The binder covers a helical surface of a DUF309 domain-containing protein from Chloroflexota. Arginines cluster at one end of this surface, and aromatic side chains lie among acidic and basic ones across the rest.

Target sequence: MQLISASEGDTPCCHRPPPPALLKGIEEFNQHAYFECHETLEELWNQERVGRRRHQQSPHRSSLASGCDNLYKGILQVGVGCYHLLRRNYHGATVKLQSGADYLEPFAPVCMKVQVAHLIADARLLRAELVALGPDHFTEVDLALLPQVRLAGSTQEE

Our starting point is an 84-residue helical minibinder: SEEEELEKAAILLDSLDEEDKEDLEEGARMMAEGMENSEEMMKAVREFIKAVEAGDAKGAVKWQKEMKRLRAEYEKREKAKAQQ

Backbone model:
């Protein structure tokens, strides 16, 4: 009976270095350029799919099944939620913050140096504040609560 | 190159499950936000969605480029208005 080890919160793809496009999408996200972030990460997601499909010519195996597609999807869905907030779309904001955080769960706590657990927490806190304000007042939310995507281990901080 | 672009699109479209298709289609609707009165944009969105559902790589590339062009023109006009 061995249940534990495994699967750390990372999928196997999480040990890869972050591709340049992920870093660019994160920079755009953190500057609140959410449409640009969406375009950047969608292209990265497309490339991941194409690369995985070409690799599947040598079959099987591990399929922890997942490249990191859903990491990129989770980040971009959180960004879409923030985009909707800034465009005063309550339903779009609350739905996408939730679904983005849910897509990110398998990649916590860290994936490709992205501090995934921190991003999930930021997204869930923002969503909770929007819900507490309600559809008539959510635009009063403190925009300092907009999530930030942080990288682990590549720089030191106290 | 155009040939490489079409090959990648075909591989991508063949890889999509239904949730993936819905995510791409949401991106198209996001690009069209604010442009619901543009017949050209709404047609481009519908044709893009149809191409994705049919696995039509040539159509998907064509209509994605058209949506991006129309969005860029729209944003230029909105920016010019804000500067006046």
């Amino acid at each position: 009976m061995q249940l534990i080890s495994a699967s750390e919160g990372d999928t196997p793809c999480c040990h890869r270095p972050p591709p340049p496009a992920l870093l660019k999408g994160i920079e755009e996200f953190n500057q609140h350029a959410y449409f640009e972030c969406h375009e950047t990460l969608e292209e990265l997601w497309n490339q991941e799919r194409v690369g995985r499909r070409r690799h599947q010519q040598s079959p099987h195996r591990s399929s922890l099944a997942s490249g990191c597609d859903n990491l990129y999807k989770g980040i971009l869905q959180v960004g879409v939620g923030c985009y909707h907030l800034l465009r005063r779309n309550y339903h779009g904001a609350t739905v996408k913050l939730q679904s983005g955080a849910d897509y990110l769960e398998p990649f916590a706590p860290v994936c490709m140096k992205v501090q995934v657990a921190h991003l999930i927490a930021d997204a869930r806190l923002l969503r909770a504040e929007l819900v507490a304000l309600g559809p008539d007042h959510f635009t009063e939310v403190d925009l300092a609560l907009l999530p930030q995507v942080r990288l682990a281990g590549s720089t030191q901080e106290e | 190159s155009e040939e490489e672009e079409l090959e990648k699109a075909a591989i991508l479209l063949d890889s999509l499950d239904e949730e993936d298709k819905e995510d791409l289609e949401e991106g198209a609707r996001m690009m069209a936000e604010g442009m619901e009165n543009s017949e050209e944009m709404m047609k481009a969105v519908r044709e893009f969605i149809k191409a994705v559902e049919a696995g039509d790589a040539k159509g998907a590339v064509k209509w994605q480029k058209e949506m991006k062009r129309l969005r860029a023109e729209y944003e230029k006009r909105e920016k010019a208005k804000a500067q006046q």

All structures and binding effects here are computed, not measured. Each mutant is compared with the template, the best design so far. Substituted residues always belong to the binder, and their contact partners to the target.

## Mutant 1

We begin with Leu24Phe, Glu26Leu and Lys68Phe. Leu24 rests on the target's Glu42, Glu26 lies against Lys96, and Lys68 forms a salt bridge with Glu39. In the model, these substitutions render the binder about as sticky as before, so the template stays. The binder shifts: Phe24 adds Trp45, Leu26 moves to Val80, and Phe68 only grazes Glu39. New hydrophobic contact may offset the lost salt bridge.

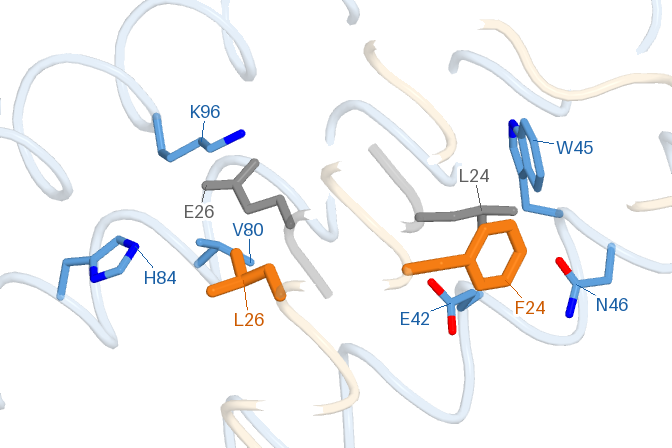
Leu24Phe and Glu26Leu near the target's Glu42, Trp45, Val80 and Lys96, with old side chains gray, new ones orange and target residues blue. Here and below, any dashes link polar atoms that lie close in one sampled model; the text counts only contacts that most of the models share.

## Mutant 2

Glu26Phe alone replaces the glutamate lying against the target's Lys96. It makes predicted binding essentially no different. The ring reaches His38, Val80, Tyr83 and His84, but the binder's Met30 loses Val80, so one contact may simply be traded for another.

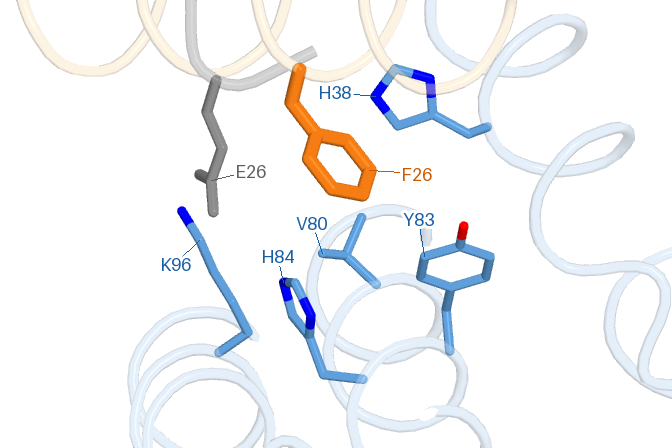
Glu26Phe with the target's His38, Val80, Tyr83, His84 and Lys96.

## Mutant 3

Ser15Thr adds a methyl group to a residue that makes a backbone hydrogen bond with the target's Arg49. Following this substitution, the binder is expected to bind more tightly, and it becomes the template. Thr15 keeps that bond, adds another to Arg49 and packs against Arg53. Threonine probably suits this spot by offering extra surface while staying small and polar.

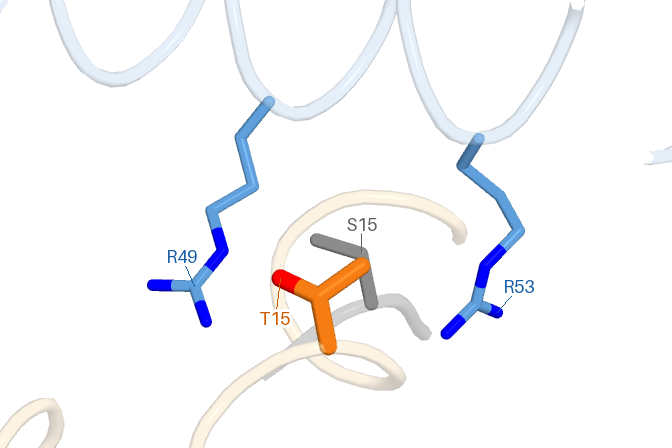
Ser15Thr with the target's Arg49 and Arg53.

## Mutant 4

Next come Glu7Tyr, Leu16Arg, Gly27Ile and Arg71Lys. Glu7 pairs with the target's Arg54 and Leu16 covers Trp45, while Gly27 and Arg71 brush His38 and Phe35 respectively. The set renders the modelled binder far less sticky. No reliable bound arrangement emerges, so there are no new contacts to explain the loss.

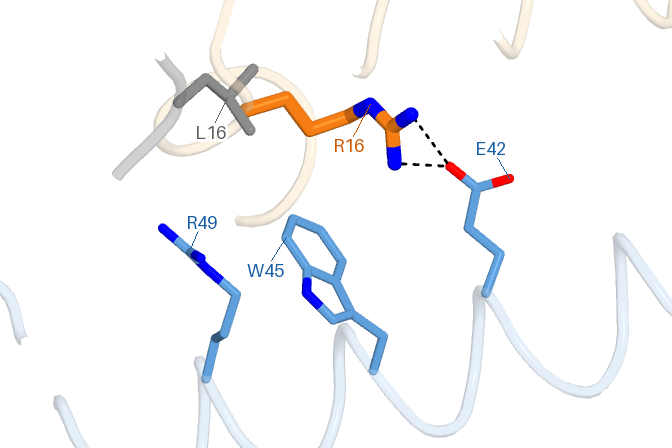
Leu16Arg with the target's Glu42, Trp45 and Arg49.

## Mutant 5

This mutant combines Thr15Trp, Gly27His and Arg71Tyr. Thr15 engages the target's Arg49 and Arg53, Gly27 skims His38, and Arg71 skims Phe35. The combination makes predicted binding much weaker. Trp15 reaches Arg52 but keeps only the backbone hydrogen bond to Arg49, His27 hydrogen-bonds to His38 and Glu39, and Tyr71 lies on Phe35. The binder also moves, suggesting that the added bulk disturbs its fit.

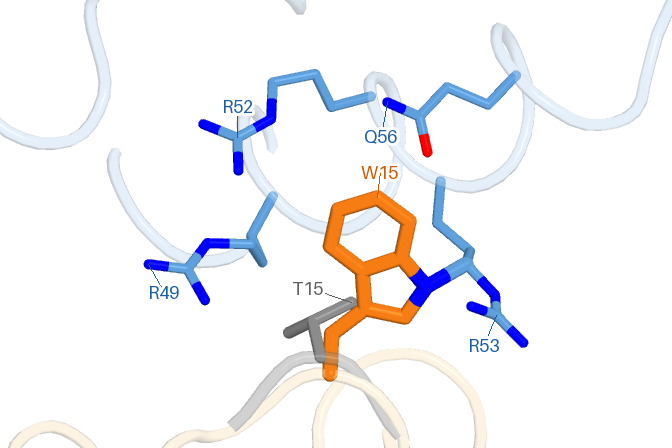
Thr15Trp with the target's Arg49, Arg52 and Arg53.

## Mutant 6

Consider Lys8Phe, Ile11Asp and Gln64Lys. Lys8 touches the target's Val50, Ile11 lies against Val50, Arg53 and Arg54, and Gln64 has no steady partner. With these changes, the binder should bind more tightly according to the prediction, and all three enter the template.

Phe8 spreads over Asn46, Gln47 and Val50. Asp11 forms salt bridges with Arg53 and Arg54, and Lys64 forms one with Glu42. Better charge matching plausibly outweighs the loss of the binder's Glu7 salt bridge and Thr15's extra hydrogen bond, though no single substitution can take the credit.

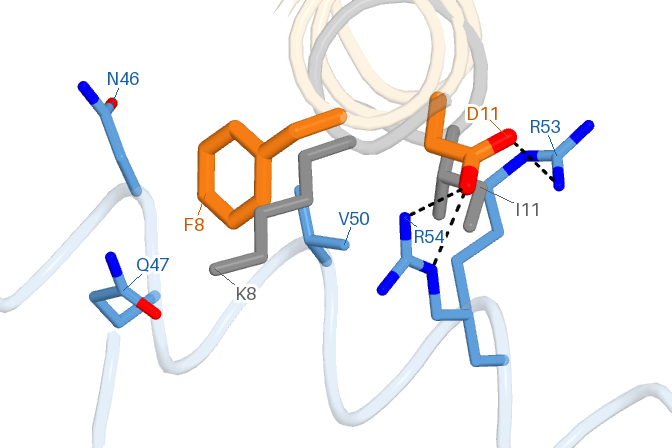
Ile11Asp and Lys8Phe with the target's Asn46, Gln47, Val50, Arg53 and Arg54.

## Mutant 7

Here we have Met31Ile, Glu33Asp, Gly34Pro and Ala60Tyr. Met31 sits on the target's Phe35, and Glu33 hydrogen-bonds to Tyr83 and pairs with Arg87. Gly34 and Ala60 make no lasting contact. These substitutions render the binder stickier in the model, giving a new template.

Ile31 adds contact with Glu39, Asp33 keeps both partners, Tyr60 grazes Asn46, and the binder's Arg71 settles on Phe35. Pro34 stays clear of the target but may stiffen its loop. The gain could therefore come from packing, rigidity or both.

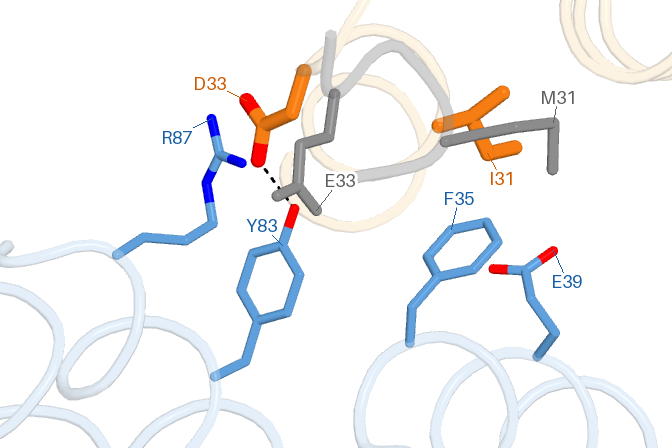
Glu33Asp and Met31Ile with the target's Phe35, Glu39, Tyr83 and Arg87.

## Mutant 8

Asp33Glu reverses one of those changes, at the residue holding the target's Tyr83 and Arg87. The reversal makes computed binding about the same, and the template keeps aspartate. Glu33 lets go of Tyr83 but retains the Arg87 salt bridge. Either acid seems to serve, so the previous gain probably came from the other substitutions.

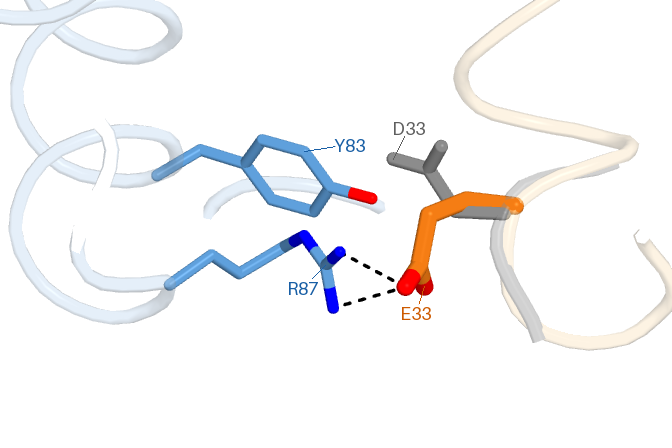
Asp33Glu with the target's Tyr83 and Arg87.

## Mutant 9

Now take Asp11Tyr, Leu12Arg, Ile31Leu and Arg71Tyr. Asp11 pairs with the target's Arg53 and Arg54, and Leu12 lies across Asn46, Arg49 and Val50. Ile31 touches Phe35 and Glu39, and Arg71 touches Phe35. Following these changes, the binder is predicted to bind far less tightly. Tyr11 keeps only Val50, Arg12 only Asn46 and Leu31 only Phe35, while Tyr71 adds Tyr83. Removing an acid and adding a base beside the target's arginines is a likely cause.

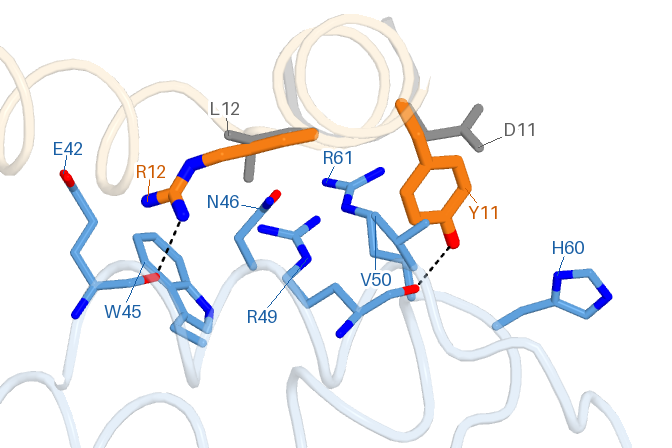
Leu12Arg and Asp11Tyr with the target's Trp45, Asn46, Arg49 and Val50.

## Mutant 10

The substitutions are Phe8Arg, Leu24Val and Glu36His. Phe8 covers the target's Asn46, Gln47 and Val50, Leu24 rests on Glu42, and Glu36 just reaches Arg87. Together they render the modelled binder less sticky. Arg8 and Val24 make only glancing contacts, and His36 has no steady partner. Thinner packing may contribute, as may positive charge near Arg54.

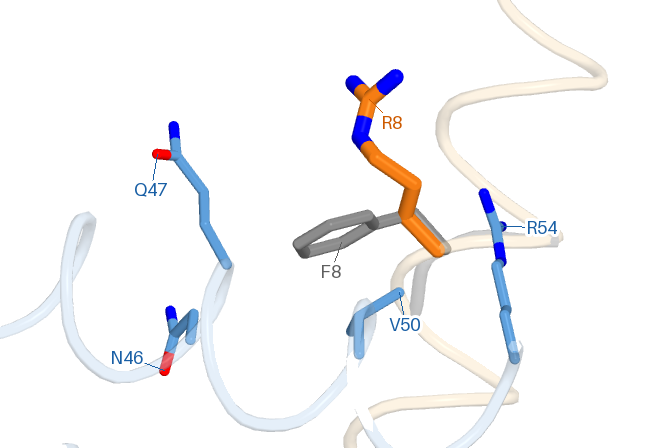
Phe8Arg with the target's Asn46, Gln47, Val50 and Arg54.

## Mutant 11

This mutant carries Asp14Glu, Thr15Gln, Glu26Lys and Tyr60Leu. Asp14 pairs with the target's Arg53, and Thr15 engages Arg49 and Arg53. Glu26 now bonds to His84 and Lys96, while Tyr60 brushes Asn46. The changes make predicted binding much weaker. Glu14 and Gln15 preserve their contacts, and Leu60 drifts clear. Lys26 puts positive charge beside Lys96, making repulsion the most visible suspect.

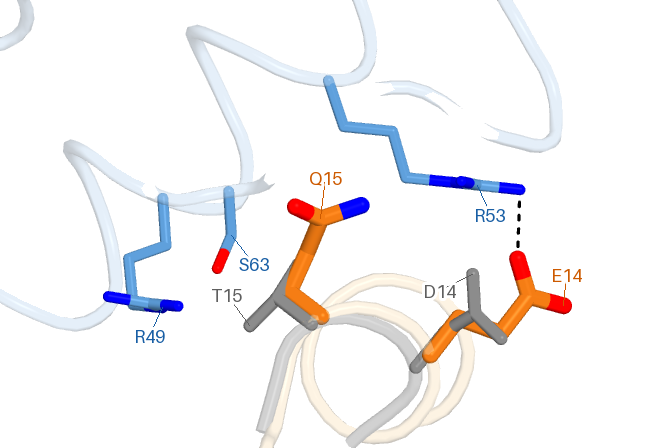
Thr15Gln and Asp14Glu with the target's Arg49 and Arg53.

## Mutant 12

Phe8Asp, Asp11Ala and Glu26Ala alter the ring over the target's Asn46, Gln47 and Val50, the acid at Arg53 and Arg54, and the acid at His84 and Lys96. After these substitutions, the binder is expected to bind less tightly. Asp8 keeps Val50 and picks up a salt bridge to Arg54, but neither alanine can pair with a charge. The relocated acid apparently cannot cover the losses.

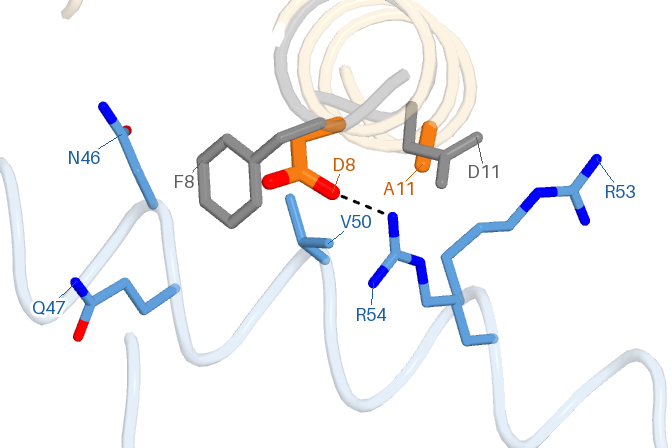
Phe8Asp and Asp11Ala with the target's Val50, Arg53 and Arg54.

## Mutant 13

Next are Phe8Tyr, Asp11Arg and Met30Ile. Phe8 covers the target's Asn46, Gln47 and Val50, Asp11 pairs with Arg53 and Arg54, and Met30 nestles among Phe35, His38, Val80 and Tyr83. The trio renders the binder less sticky in the prediction. Tyr8 and Ile30 retain their packing, and Tyr8 adds hydrogen bonds to Glu43 and the Gln47 backbone. Arg11 loses both salt bridges, so the charge reversal is the likeliest cause.

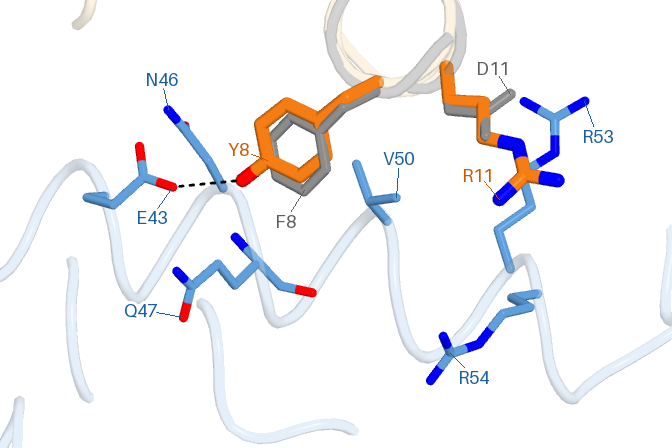
Phe8Tyr and Asp11Arg with the target's Glu43, Gln47, Val50, Arg53 and Arg54.

## Mutant 14

Phe8Leu alone removes the ring lying on the target's Asn46, Gln47 and Val50. It makes computed binding no appreciably different, and phenylalanine stays. Leu8 packs against Arg54 instead. The ring thus appears dispensable, which points toward the charged substitutions as the source of the gain in mutant 6.

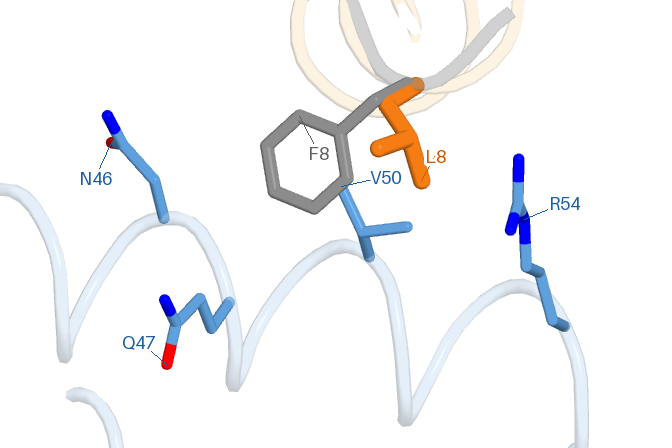
Phe8Leu with the target's Asn46, Gln47, Val50 and Arg54.

## Mutant 15

We turn to Glu7Tyr, Leu12His, Gly27His and Lys64Tyr. Glu7 grazes the target's Arg54, Leu12 spans Asn46, Arg49 and Val50, Gly27 skims His38 and Glu42, and Lys64 pairs with Glu42. Following these changes, the binder is modelled as binding far less tightly.

Tyr7 finds no steady partner, His12 keeps only Val50, and Tyr64 gives up the salt bridge. His27 hydrogen-bonds to Glu39 and Glu42, yet the binder's Phe8 and Asp11 lose packing. As in mutants 4 and 5, a side chain at position 27 may be wedging the surfaces apart.

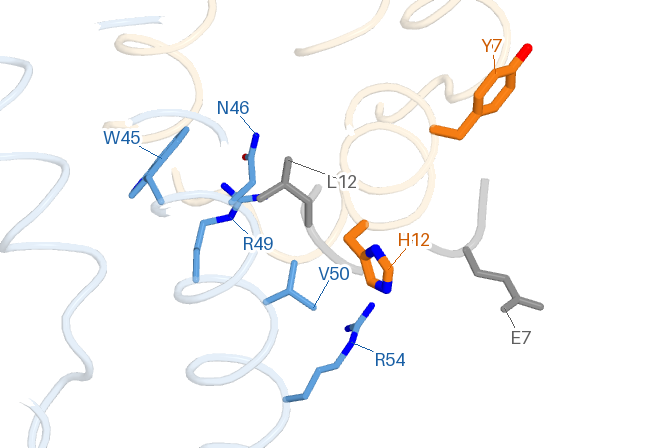
Leu12His and Glu7Tyr with the target's Asn46, Arg49, Val50 and Arg54.

## Mutant 16

This mutant joins Leu16Asp, Glu26Leu, Ile31Glu and Arg71Lys. Leu16 covers the target's Trp45, Glu26 bonds to His84 and Lys96, Ile31 touches Phe35 and Glu39, and Arg71 rests on Phe35. They render the binder far less sticky by computation. Asp16 leaves Trp45, Leu26 turns to Val80, Glu31 brings negative charge near Glu39, and Lys71 loosens from Phe35. Leu26 was tolerated in mutant 1, so charging two hydrophobic positions is the more probable cause.

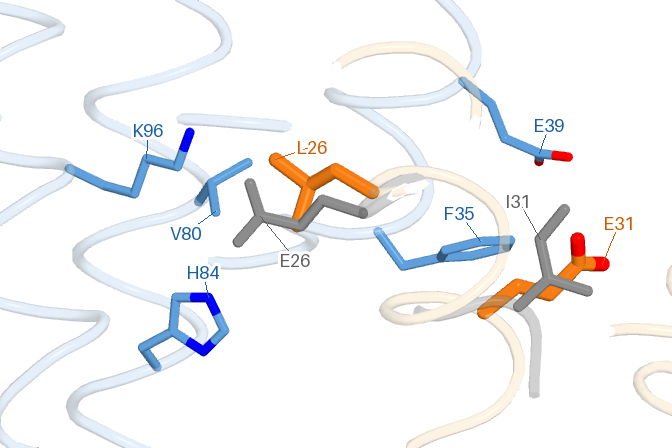
Glu26Leu and Ile31Glu with the target's Phe35, Glu39, Val80, His84 and Lys96.

## Mutant 17

Asp33Ser replaces the acid that hydrogen-bonds to the target's Tyr83 and pairs with Arg87. It makes predicted binding weaker. Ser33 keeps the Tyr83 bond and makes a backbone hydrogen bond with Arg87, but the salt bridge and packing disappear. Since glutamate served about as well as aspartate, the negative charge is probably what matters.

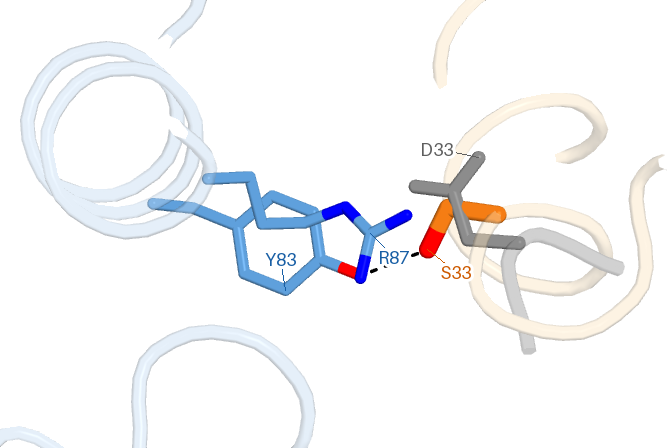
Asp33Ser with the target's Tyr83 and Arg87.

## Mutant 18

Consider Asp11Gln, Thr15Ile and Glu26Ser. Asp11 pairs with the target's Arg53 and Arg54, Thr15 engages Arg49 and Arg53, and Glu26 bonds to His84 and Lys96. With these substitutions, the binder is expected to bind far less tightly. Ile15 preserves its contacts, but Gln11 offers only a hydrogen bond to Arg54, and Ser26 hardly reaches Lys96. The binder's Leu16 also leaves Trp45. Neutral polar groups seem to be poor replacements for these salt bridges.

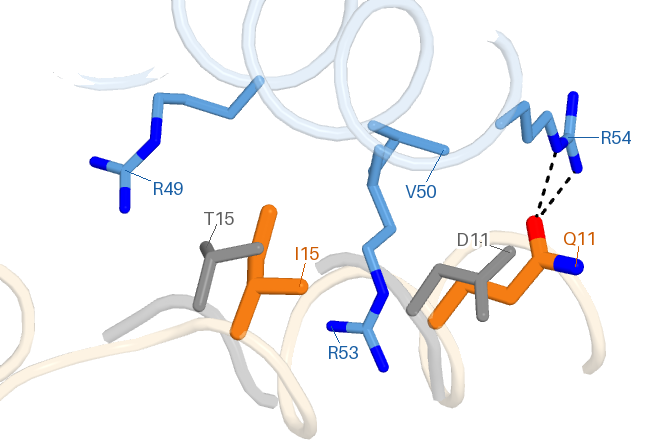
Asp11Gln and Thr15Ile with the target's Arg49, Val50, Arg53 and Arg54.

## What the target wants

The best design is mutant 7, which is predicted to bind far more tightly than the starting binder. It carries Lys8Phe, Ile11Asp, Ser15Thr, Met31Ile, Glu33Asp, Gly34Pro, Ala60Tyr and Gln64Lys.

Final sequence: SEEEELEFAADLLDTLDEEDKEDLEEGARMIADPMENSEEMMKAVREFIKAVEAGDAKGYVKWKKEMKRLRAEYEKREKAKAQQ

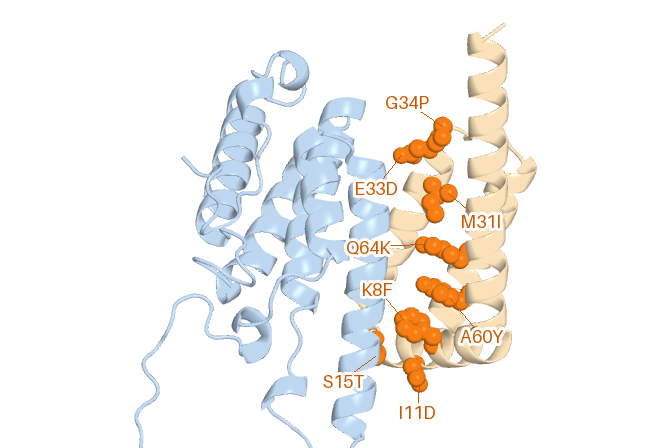
The final complex, with the target pale blue, the binder pale orange and side chains that differ from the start as orange spheres.

The predictions favor acids facing the target's basic residues: aspartate at binder position 11 for Arg53 and Arg54, and either acid at 33 for Arg87. The binder's Asp14, Asp20 and Asp23 extend this pattern to Arg53, Arg49, Lys73 and Lys96, though none was tested alone. Conversely, lysine at 64 complements the target's Glu42.

Between these charges, the favored design uses threonine at 15 against the target's Arg49 and Arg53, and hydrophobic side chains at 12, 16, 30 and 31 against Val50, Trp45 and the patch around Phe35. Position 8 accepts phenylalanine or leucine, and position 26 tolerated hydrophobic replacements for glutamate in the starting design.

The predictions disfavor removing the acid at 33. Judging from combined substitutions, they also disfavor losing the acid at 11, placing positive charge at 11, 12 or 26, charging 16 or 31, and adding bulk at 15 or in place of Gly27.